# Mutations in a nanobody directed at LSm8

The site on LSm8, a U6 snRNA-associated Sm-like protein, poses a mixed chemical problem: its strands display hydrophobic side chains among charged and polar groups. A binder must cover the former without burying the latter unpaired.

Target sequence: MSGLESYVNTTVSIITADGRNFVGTLKGFDQTINIILDESHERVYSMNTGIEQVVLGLHIIRGDNVAVIGQLDESIDSKLDFSTIRGMPLEPVVH

Starting nanobody: EVQLVESGGGLVQPGGSLTLSCAASGFTNADQLMAWYRQAPGKKRELVAGILADFGPFYADSVKGRFTISRDNAKNSVYLQMNSLRAEDTAVYYCAANDITGGRTHRQKIYWGQGTLVTVSS

A model of the two together, with the target as the first chain:
Amino acid sequence: MSGLESYVNTTVSIITADGRNFVGTLKGFDQTINIILDESHERVYSMNTGIEQVVLGLHIIRGDNVAVIGQLDESIDSKLDFSTIRGMPLEPVVH
Amino acid sequence: EVQLVESGGGLVQPGGSLTLSCAASGFTNADQLMAWYRQAPGKKRELVAGILADFGPFYADSVKGRFTISRDNAKNSVYLQMNSLRAEDTAVYYCAANDITGGRTHRQKIYWGQGTLVTVSS
Repeated sequence: MSGLESYVNTTVSIITADGRNFVGTLKGFDQTINIILDESHERVYSMNTGIEQVVLGLHIIRGDNVAVIGQLDESIDSKLDFSTIRGMPLEPVVH
Repeated sequence: EVQLVESGGGLVQPGGSLTLSCAASGFTNADQLMAWYRQAPGKKRELVAGILADFGPFYADSVKGRFTISRDNAKNSVYLQMNSLRAEDTAVYYCAANDITGGRTHRQKIYWGQGTLVTVSS
């Protein structure tokens, strides 16, 4: 996807087909949208607690597991209080 | 037990070339992202290049066109060919492997070597 080149070296948020959310600096991708993130973490949602941030560092998301990619808006993201946010984990994408 | 062993570092003049090698052992299969990082004194460790078996290589902007990463899957080894070296390439270079065995739901783990020093100086 030609649009991803403009995201390289920016912070992106990715939703996977199995419903997980990863945030990190986009360092590379290929034509099948295999994604390399650095300085990454997973944001784990639950109904019972706030969002847990699990530090991952260098992380790969295989292209067949990518559902959504977006550039993170730091002006909005920095104002979120993850300890207060609740949500049901997303279900896997079925095709 | 996973081990990464770097070699090939040394002193080289600006404009020169050097090849780094990293041998990986202890992985149960060959499905790893292999990468090179570097750390100059007083700076954060930064990604230089990486390669996954069926995924093409990728590079930091600062080394693109000068460095080439390659991989020997049979030996689970990775190489970094460094050409047109500059003083700012001076750093300890670390081999890293991200074990992605187990597919989409497997939590990935990254392993590090001890590092090999590259000095670019007249």

Numbering is sequential along each chain and follows no antibody scheme. Initially, the binder's CDR loops cover target Ile36, Leu58 and Ile60, while its framework meets target Lys27, Asp38 and Glu39. All structures and effects described here are computed predictions and may not reflect real binding. Each mutant derives from the parent sequence, the best design so far.

## Mutant 1

All told, the variant combining leucine 52 to glutamate (CDR2) and glutamine 108 to glycine (CDR3) is predicted to bind more weakly. Both original residues lie against target Ile60, and binder Gln108 hydrogen-bonds to target His59 and the Ile60 backbone. The mutant has no reliable pose; the added charge or the missing amide could be responsible.

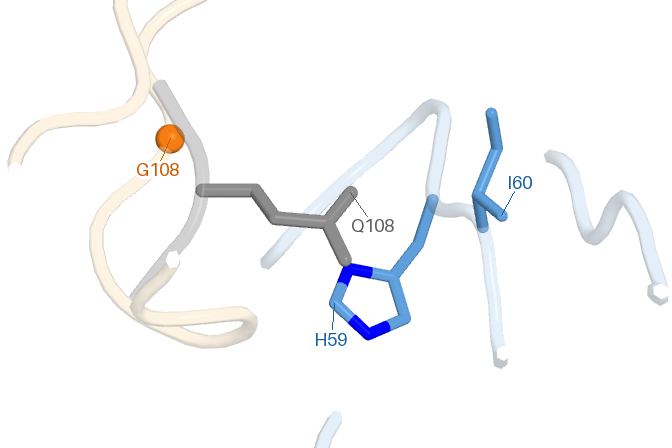
Glutamine 108 to glycine beside target His59 and Ile60, with the old residue gray, the new orange and the target's blue. The close-ups each come from a single predicted structure, whose polar contacts are dashed; a bond that most other predictions lack is treated as absent in the text.

## Mutant 2

Our model estimates that arginine 104 to proline (CDR3) leaves binding about the same. Proline keeps contact with target Asn65 but loses a backbone hydrogen bond to target Arg20, which therefore seems dispensable. The parent sequence stays.

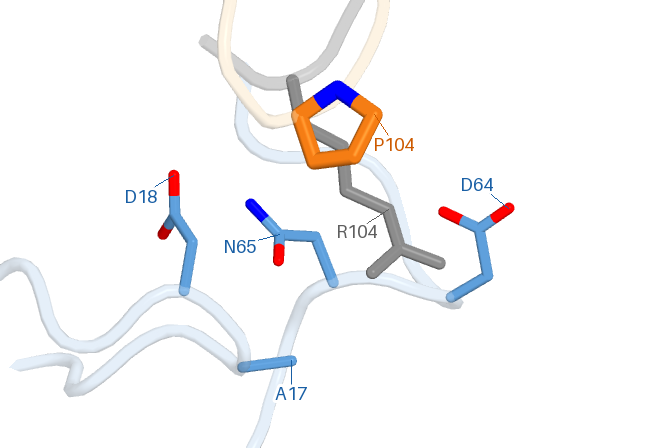
Arginine 104 to proline near target Asp18, Asp64 and Asn65.

## Mutant 3

With leucine 52 to isoleucine and glutamine 108 to asparagine, predicted target engagement is reduced relative to the parent sequence. Both mutations preserve chemical character but reshape side chains that meet target Ile60. Without a dependable pose, the cause remains unresolved.

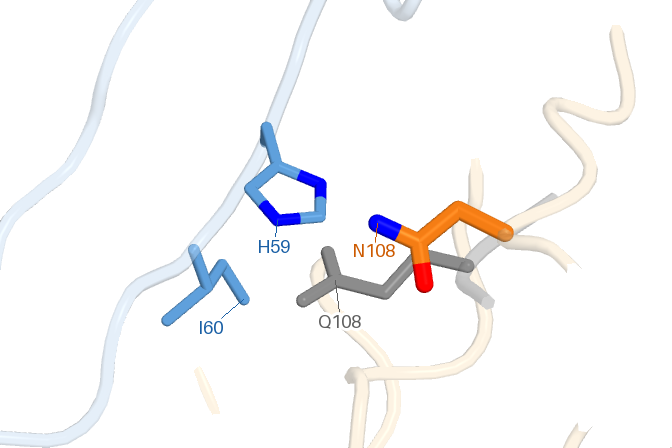
Glutamine 108 to asparagine, overlaid on the parent pose, beside target His59 and Ile60.

## Mutant 4

The variant with leucine 33 to phenylalanine (CDR1) and isoleucine 110 to glycine (CDR3) is expected to bind far more weakly. Binder Leu33 originally touches target Ile36, Leu58 and Ile60, and binder Ile110 also covers that leucine. No convincing pose emerges, perhaps because the ring crowds this patch or glycine uncovers it.

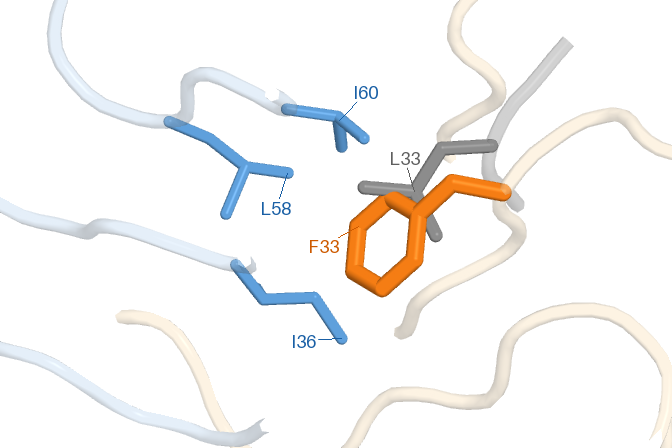
Leucine 33 to phenylalanine beside target Ile36, Leu58 and Ile60.

## Mutant 5

Our model estimates that arginine 104 to glutamine with threonine 105 to glutamate (CDR3) hardly changes binding. Binder position 104 loses its contacts with target Arg20 and Asn65, while 105 remains peripheral. Binder Asp31 also loses its salt bridge to target Arg62, and binder Phe55 leaves target Phe29 and Ile36, apparently at little cost. Neither mutation is kept.

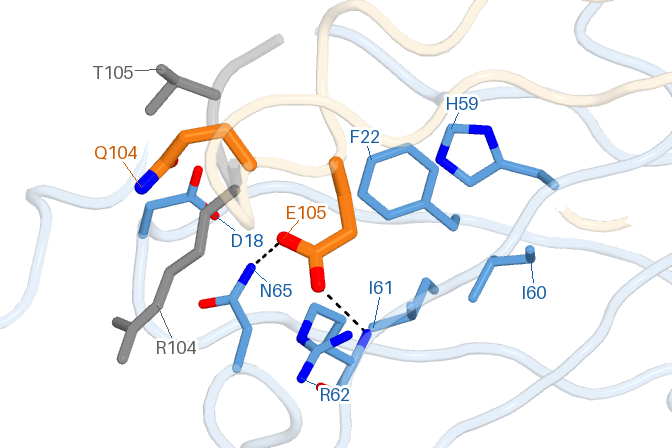
Arginine 104 to glutamine and threonine 105 to glutamate near target Asp18, Arg62 and Asn65.

## Mutant 6

The computed effect of glutamine 108 to isoleucine is reduced engagement. The mutant cannot be placed reliably, and isoleucine has no amide to hydrogen-bond with target His59 and the Ile60 backbone. This single mutation suggests that hydrophobic contact cannot replace those bonds.

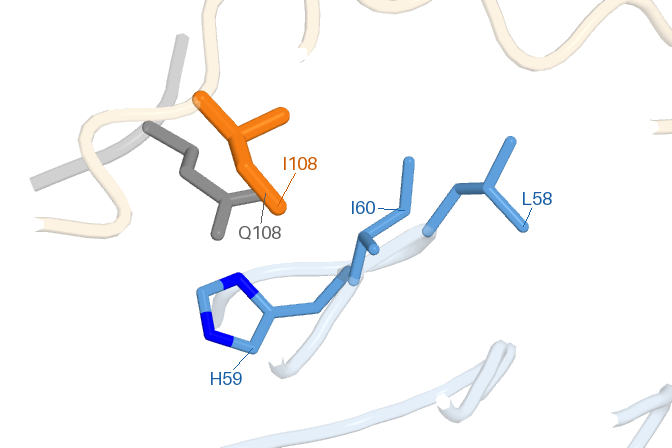
Glutamine 108 to isoleucine beside target Leu58, His59 and Ile60.

## Mutant 7

All told, the variant with leucine 52 to phenylalanine and asparagine 98 to leucine (CDR3) is predicted to bind more strongly. Binder Phe52 retains contact with target Ile60, while position 98 trades a hydrogen bond to the target Leu58 backbone for packing along Leu58, His59 and Ile60. Broader nonpolar coverage plausibly helps, although binder Asp31 loses its salt bridge. Neither mutation can be credited alone, and both enter the parent sequence.

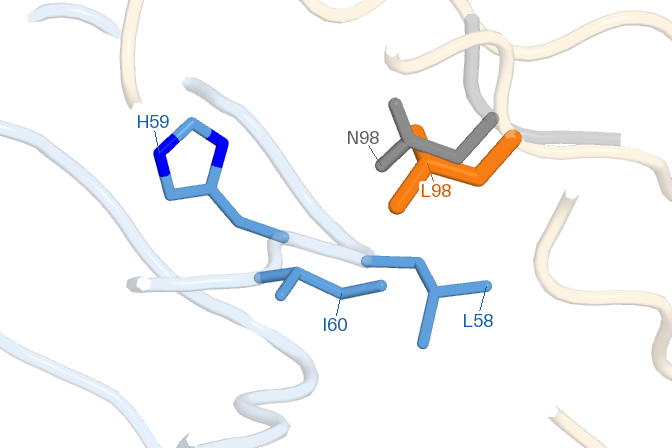
Asparagine 98 to leucine beside target Leu58, His59 and Ile60.

## Mutant 8

Our model estimates that phenylalanine 55 to arginine (CDR2) with threonine 105 to proline greatly diminishes binding. In the parent, binder Phe55 covers target Phe29, Asp30, Asn34 and Ile36, whereas binder Thr105 only grazes the surface. The mutant lacks a credible pose, possibly because charge replaces the ring or proline distorts CDR3.

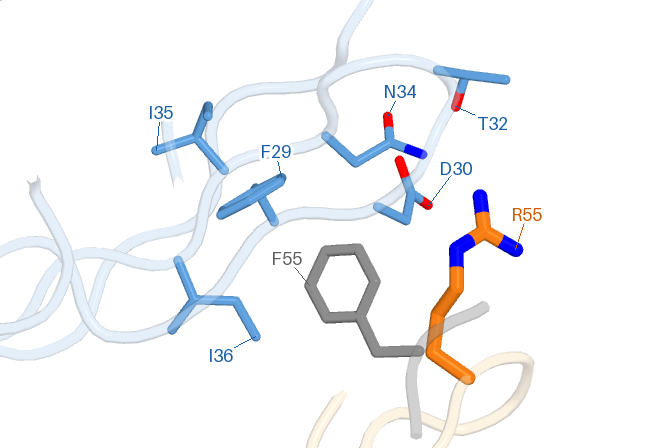
Phenylalanine 55 to arginine, overlaid on the parent pose, near target Phe29, Asp30, Asn34 and Ile36.

## Mutant 9

With alanine 35 to histidine (CDR1), modelled engagement falls far below that of the parent sequence. The alanine just brushes target Leu58, and histidine yields no trustworthy pose. There is probably too little room for a ring.

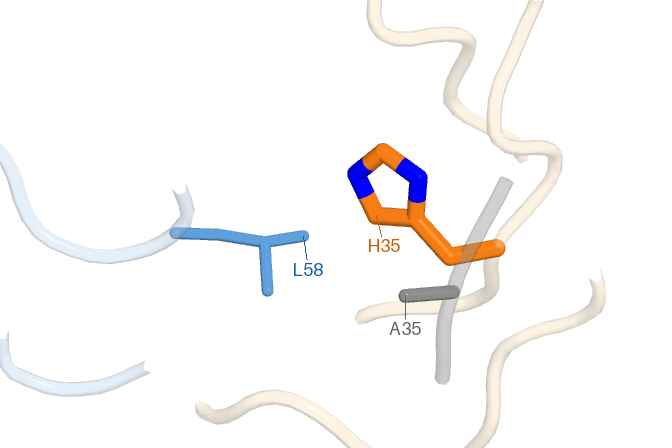
Alanine 35 to histidine beside target Leu58.

## Mutant 10

The glycine 56 to threonine variant (CDR2) is predicted to bind more strongly. Glycine makes no lasting contact, whereas threonine rests against target Asp30. The pose shifts: binder Phe52 gains target Gly28, Phe29 and Asp30, binder Phe55 releases target Asp30 and Asn34, and binder Leu33 leaves target Ile60. The benefit may come from this reseating as well as the new contact. The mutation is carried forward.

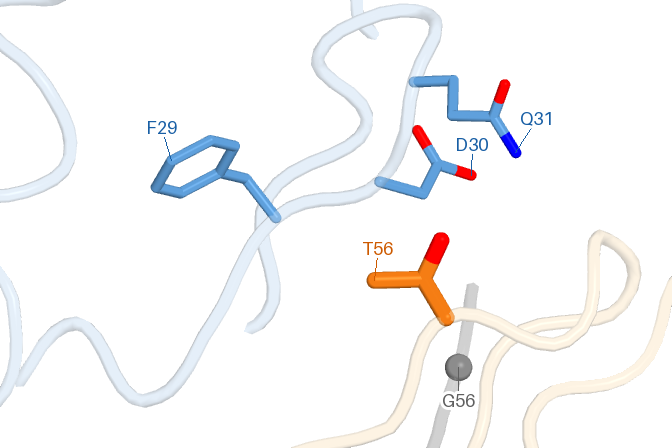
Glycine 56 to threonine beside target Phe29, Asp30 and Gln31.

## Mutant 11

Our model estimates that leucine 98 to isoleucine with glycine 103 to tyrosine (CDR3) diminishes binding. The tyrosine reaches target Arg62 and binder Leu33 regains target Ile60, but the new isoleucine misses target His59. Binder Tyr37 also loses its hydrogen bond to target Asp38, and binder Phe52 leaves target Ile60. Branching nearer the backbone may fit position 98 less well, though the tyrosine could also contribute.

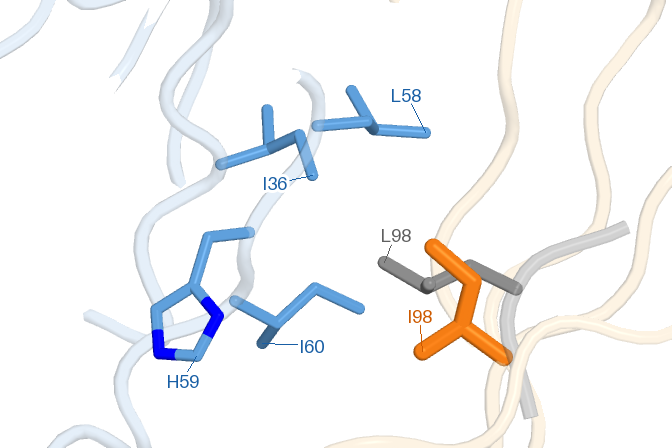
Leucine 98 to isoleucine near target Ile36, Leu58, His59 and Ile60.

## Mutant 12

For aspartate 31 to lysine (CDR1) with phenylalanine 52 to arginine, predicted engagement is sharply reduced. Binder Asp31 has no stable contact in the parent, but Phe52 spans target Gly28 to Asp30, Asn34, Ile36 and Ile60. Exchanging that ring for a charge is the likelier cause, although there is no reliable mutant pose to inspect.

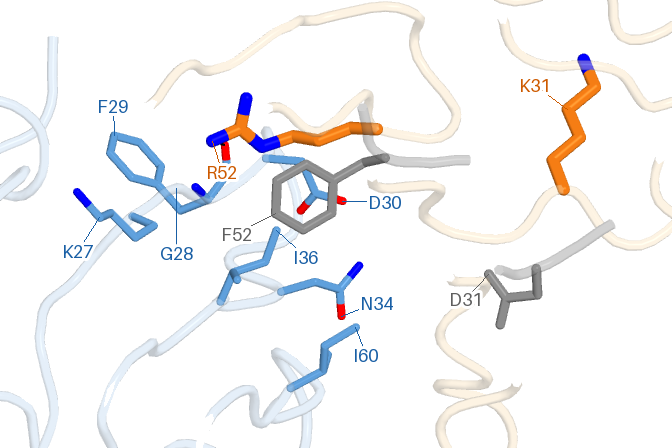
Phenylalanine 52 to arginine and aspartate 31 to lysine, with target Phe29, Asp30, Ile36 and Ile60.

## Mutant 13

On the current parent sequence, the arginine 104 to proline variant is expected to bind about as well. Packing and a hydrogen bond with target Asn65 give way to a backbone hydrogen bond with target Arg20. The position again appears tolerant, and the mutation is not kept.

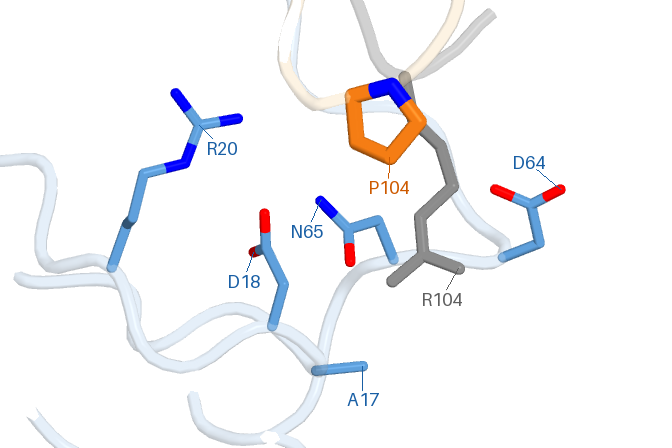
Arginine 104 to proline near target Asp18, Arg20 and Asn65.

## Mutant 14

Our model estimates that glycine 103 to aspartate with histidine 106 to glutamate (CDR3) makes little difference to binding. The aspartate approaches the like-charged target Asp64, and the glutamate loses histidine's glancing contacts with target Arg20 and His59. Solvent exposure may soften both changes. The parent sequence stands.

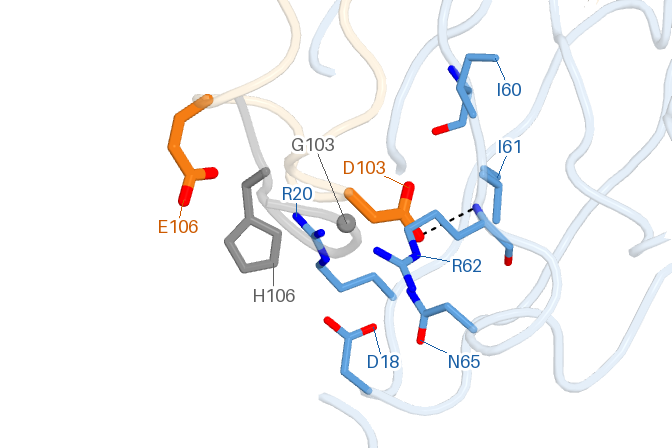
Glycine 103 to aspartate and histidine 106 to glutamate near target Arg20, Arg62 and Asn65.

## Mutant 15

With glycine 103 to aspartate and glutamine 108 to asparagine, computed engagement is reduced. The aspartate makes no stable contact, and asparagine preserves glutamine's bonds to target His59 and Ile60, so local contacts do not explain the decline. Elsewhere, binder Tyr37 loses its hydrogen bond to target Asp38 and binder Leu98 leaves target His59, although binder Leu33 regains target Ile60. Since mutant 14 tolerates the aspartate, the shorter amide is the likelier cause.

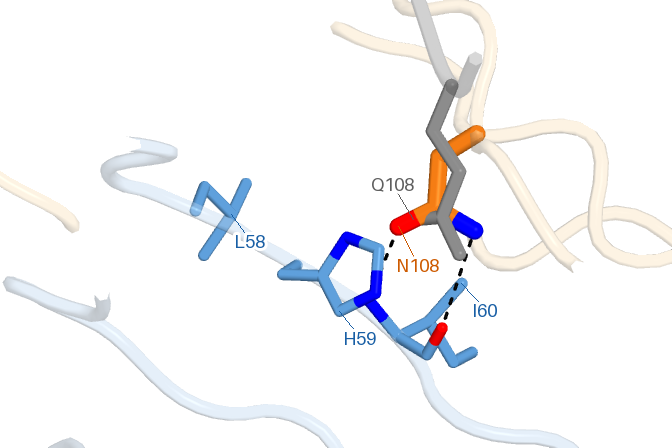
Glutamine 108 to asparagine beside target Leu58, His59 and Ile60.

## Mutant 16

All told, the variant with threonine 101 to proline and isoleucine 110 to leucine (both CDR3) is predicted to bind more strongly. Binder position 101 has no steady contact before or after, and 110 still covers target Leu58. Binder Leu33 regains target Ile60 as binder Phe52 leaves it, and binder Thr105 meets target Arg62. Proline may stiffen the loop, or leucine may fit better. Both are kept.

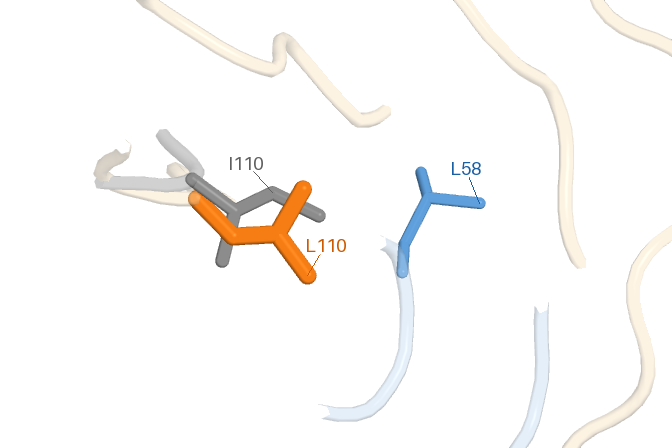
Isoleucine 110 to leucine beside target Leu58.

## What LSm8 wants from a binder

The best design is mutant 16, which also inherits the mutations of mutants 7 and 10 and is predicted to bind far better than the starting nanobody.

Final sequence: EVQLVESGGGLVQPGGSLTLSCAASGFTNADQLMAWYRQAPGKKRELVAGIFADFTPFYADSVKGRFTISRDNAKNSVYLQMNSLRAEDTAVYYCAALDIPGGRTHRQKLYWGQGTLVTVSS

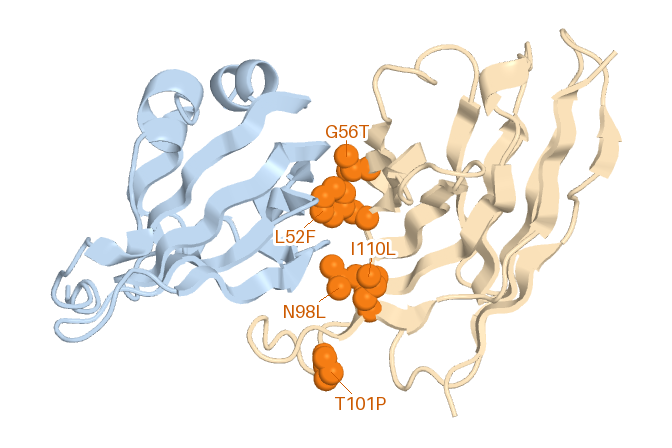
The final complex, with the target pale blue, the binder pale orange and side chains that differ from the start as orange spheres.

The predictions favor aliphatic side chains at binder positions 33, 98, 100 and 110, together covering target Ile36, Leu58 and Ile60. Alongside, they favor aromatic rings at binder positions 52 and 58 over target Gly28 and Ile36, and threonine at 56 against target Asp30. Glutamine is preferred at binder position 108, where it bonds to target His59 and the Ile60 backbone. Framework Tyr37 and Lys44 pair with target Asp38 and Glu39, although their roles, like those of binder positions 58 and 100, are inferred from contacts alone.

The predictions disfavor histidine at binder position 35 and replacement of its Gln108. Paired mutations also caution against charge at 52 or 55, a ring at 33 and glycine at 110. Binder positions 103 to 106 accept several polar or acidic substitutions, but with no predicted gain.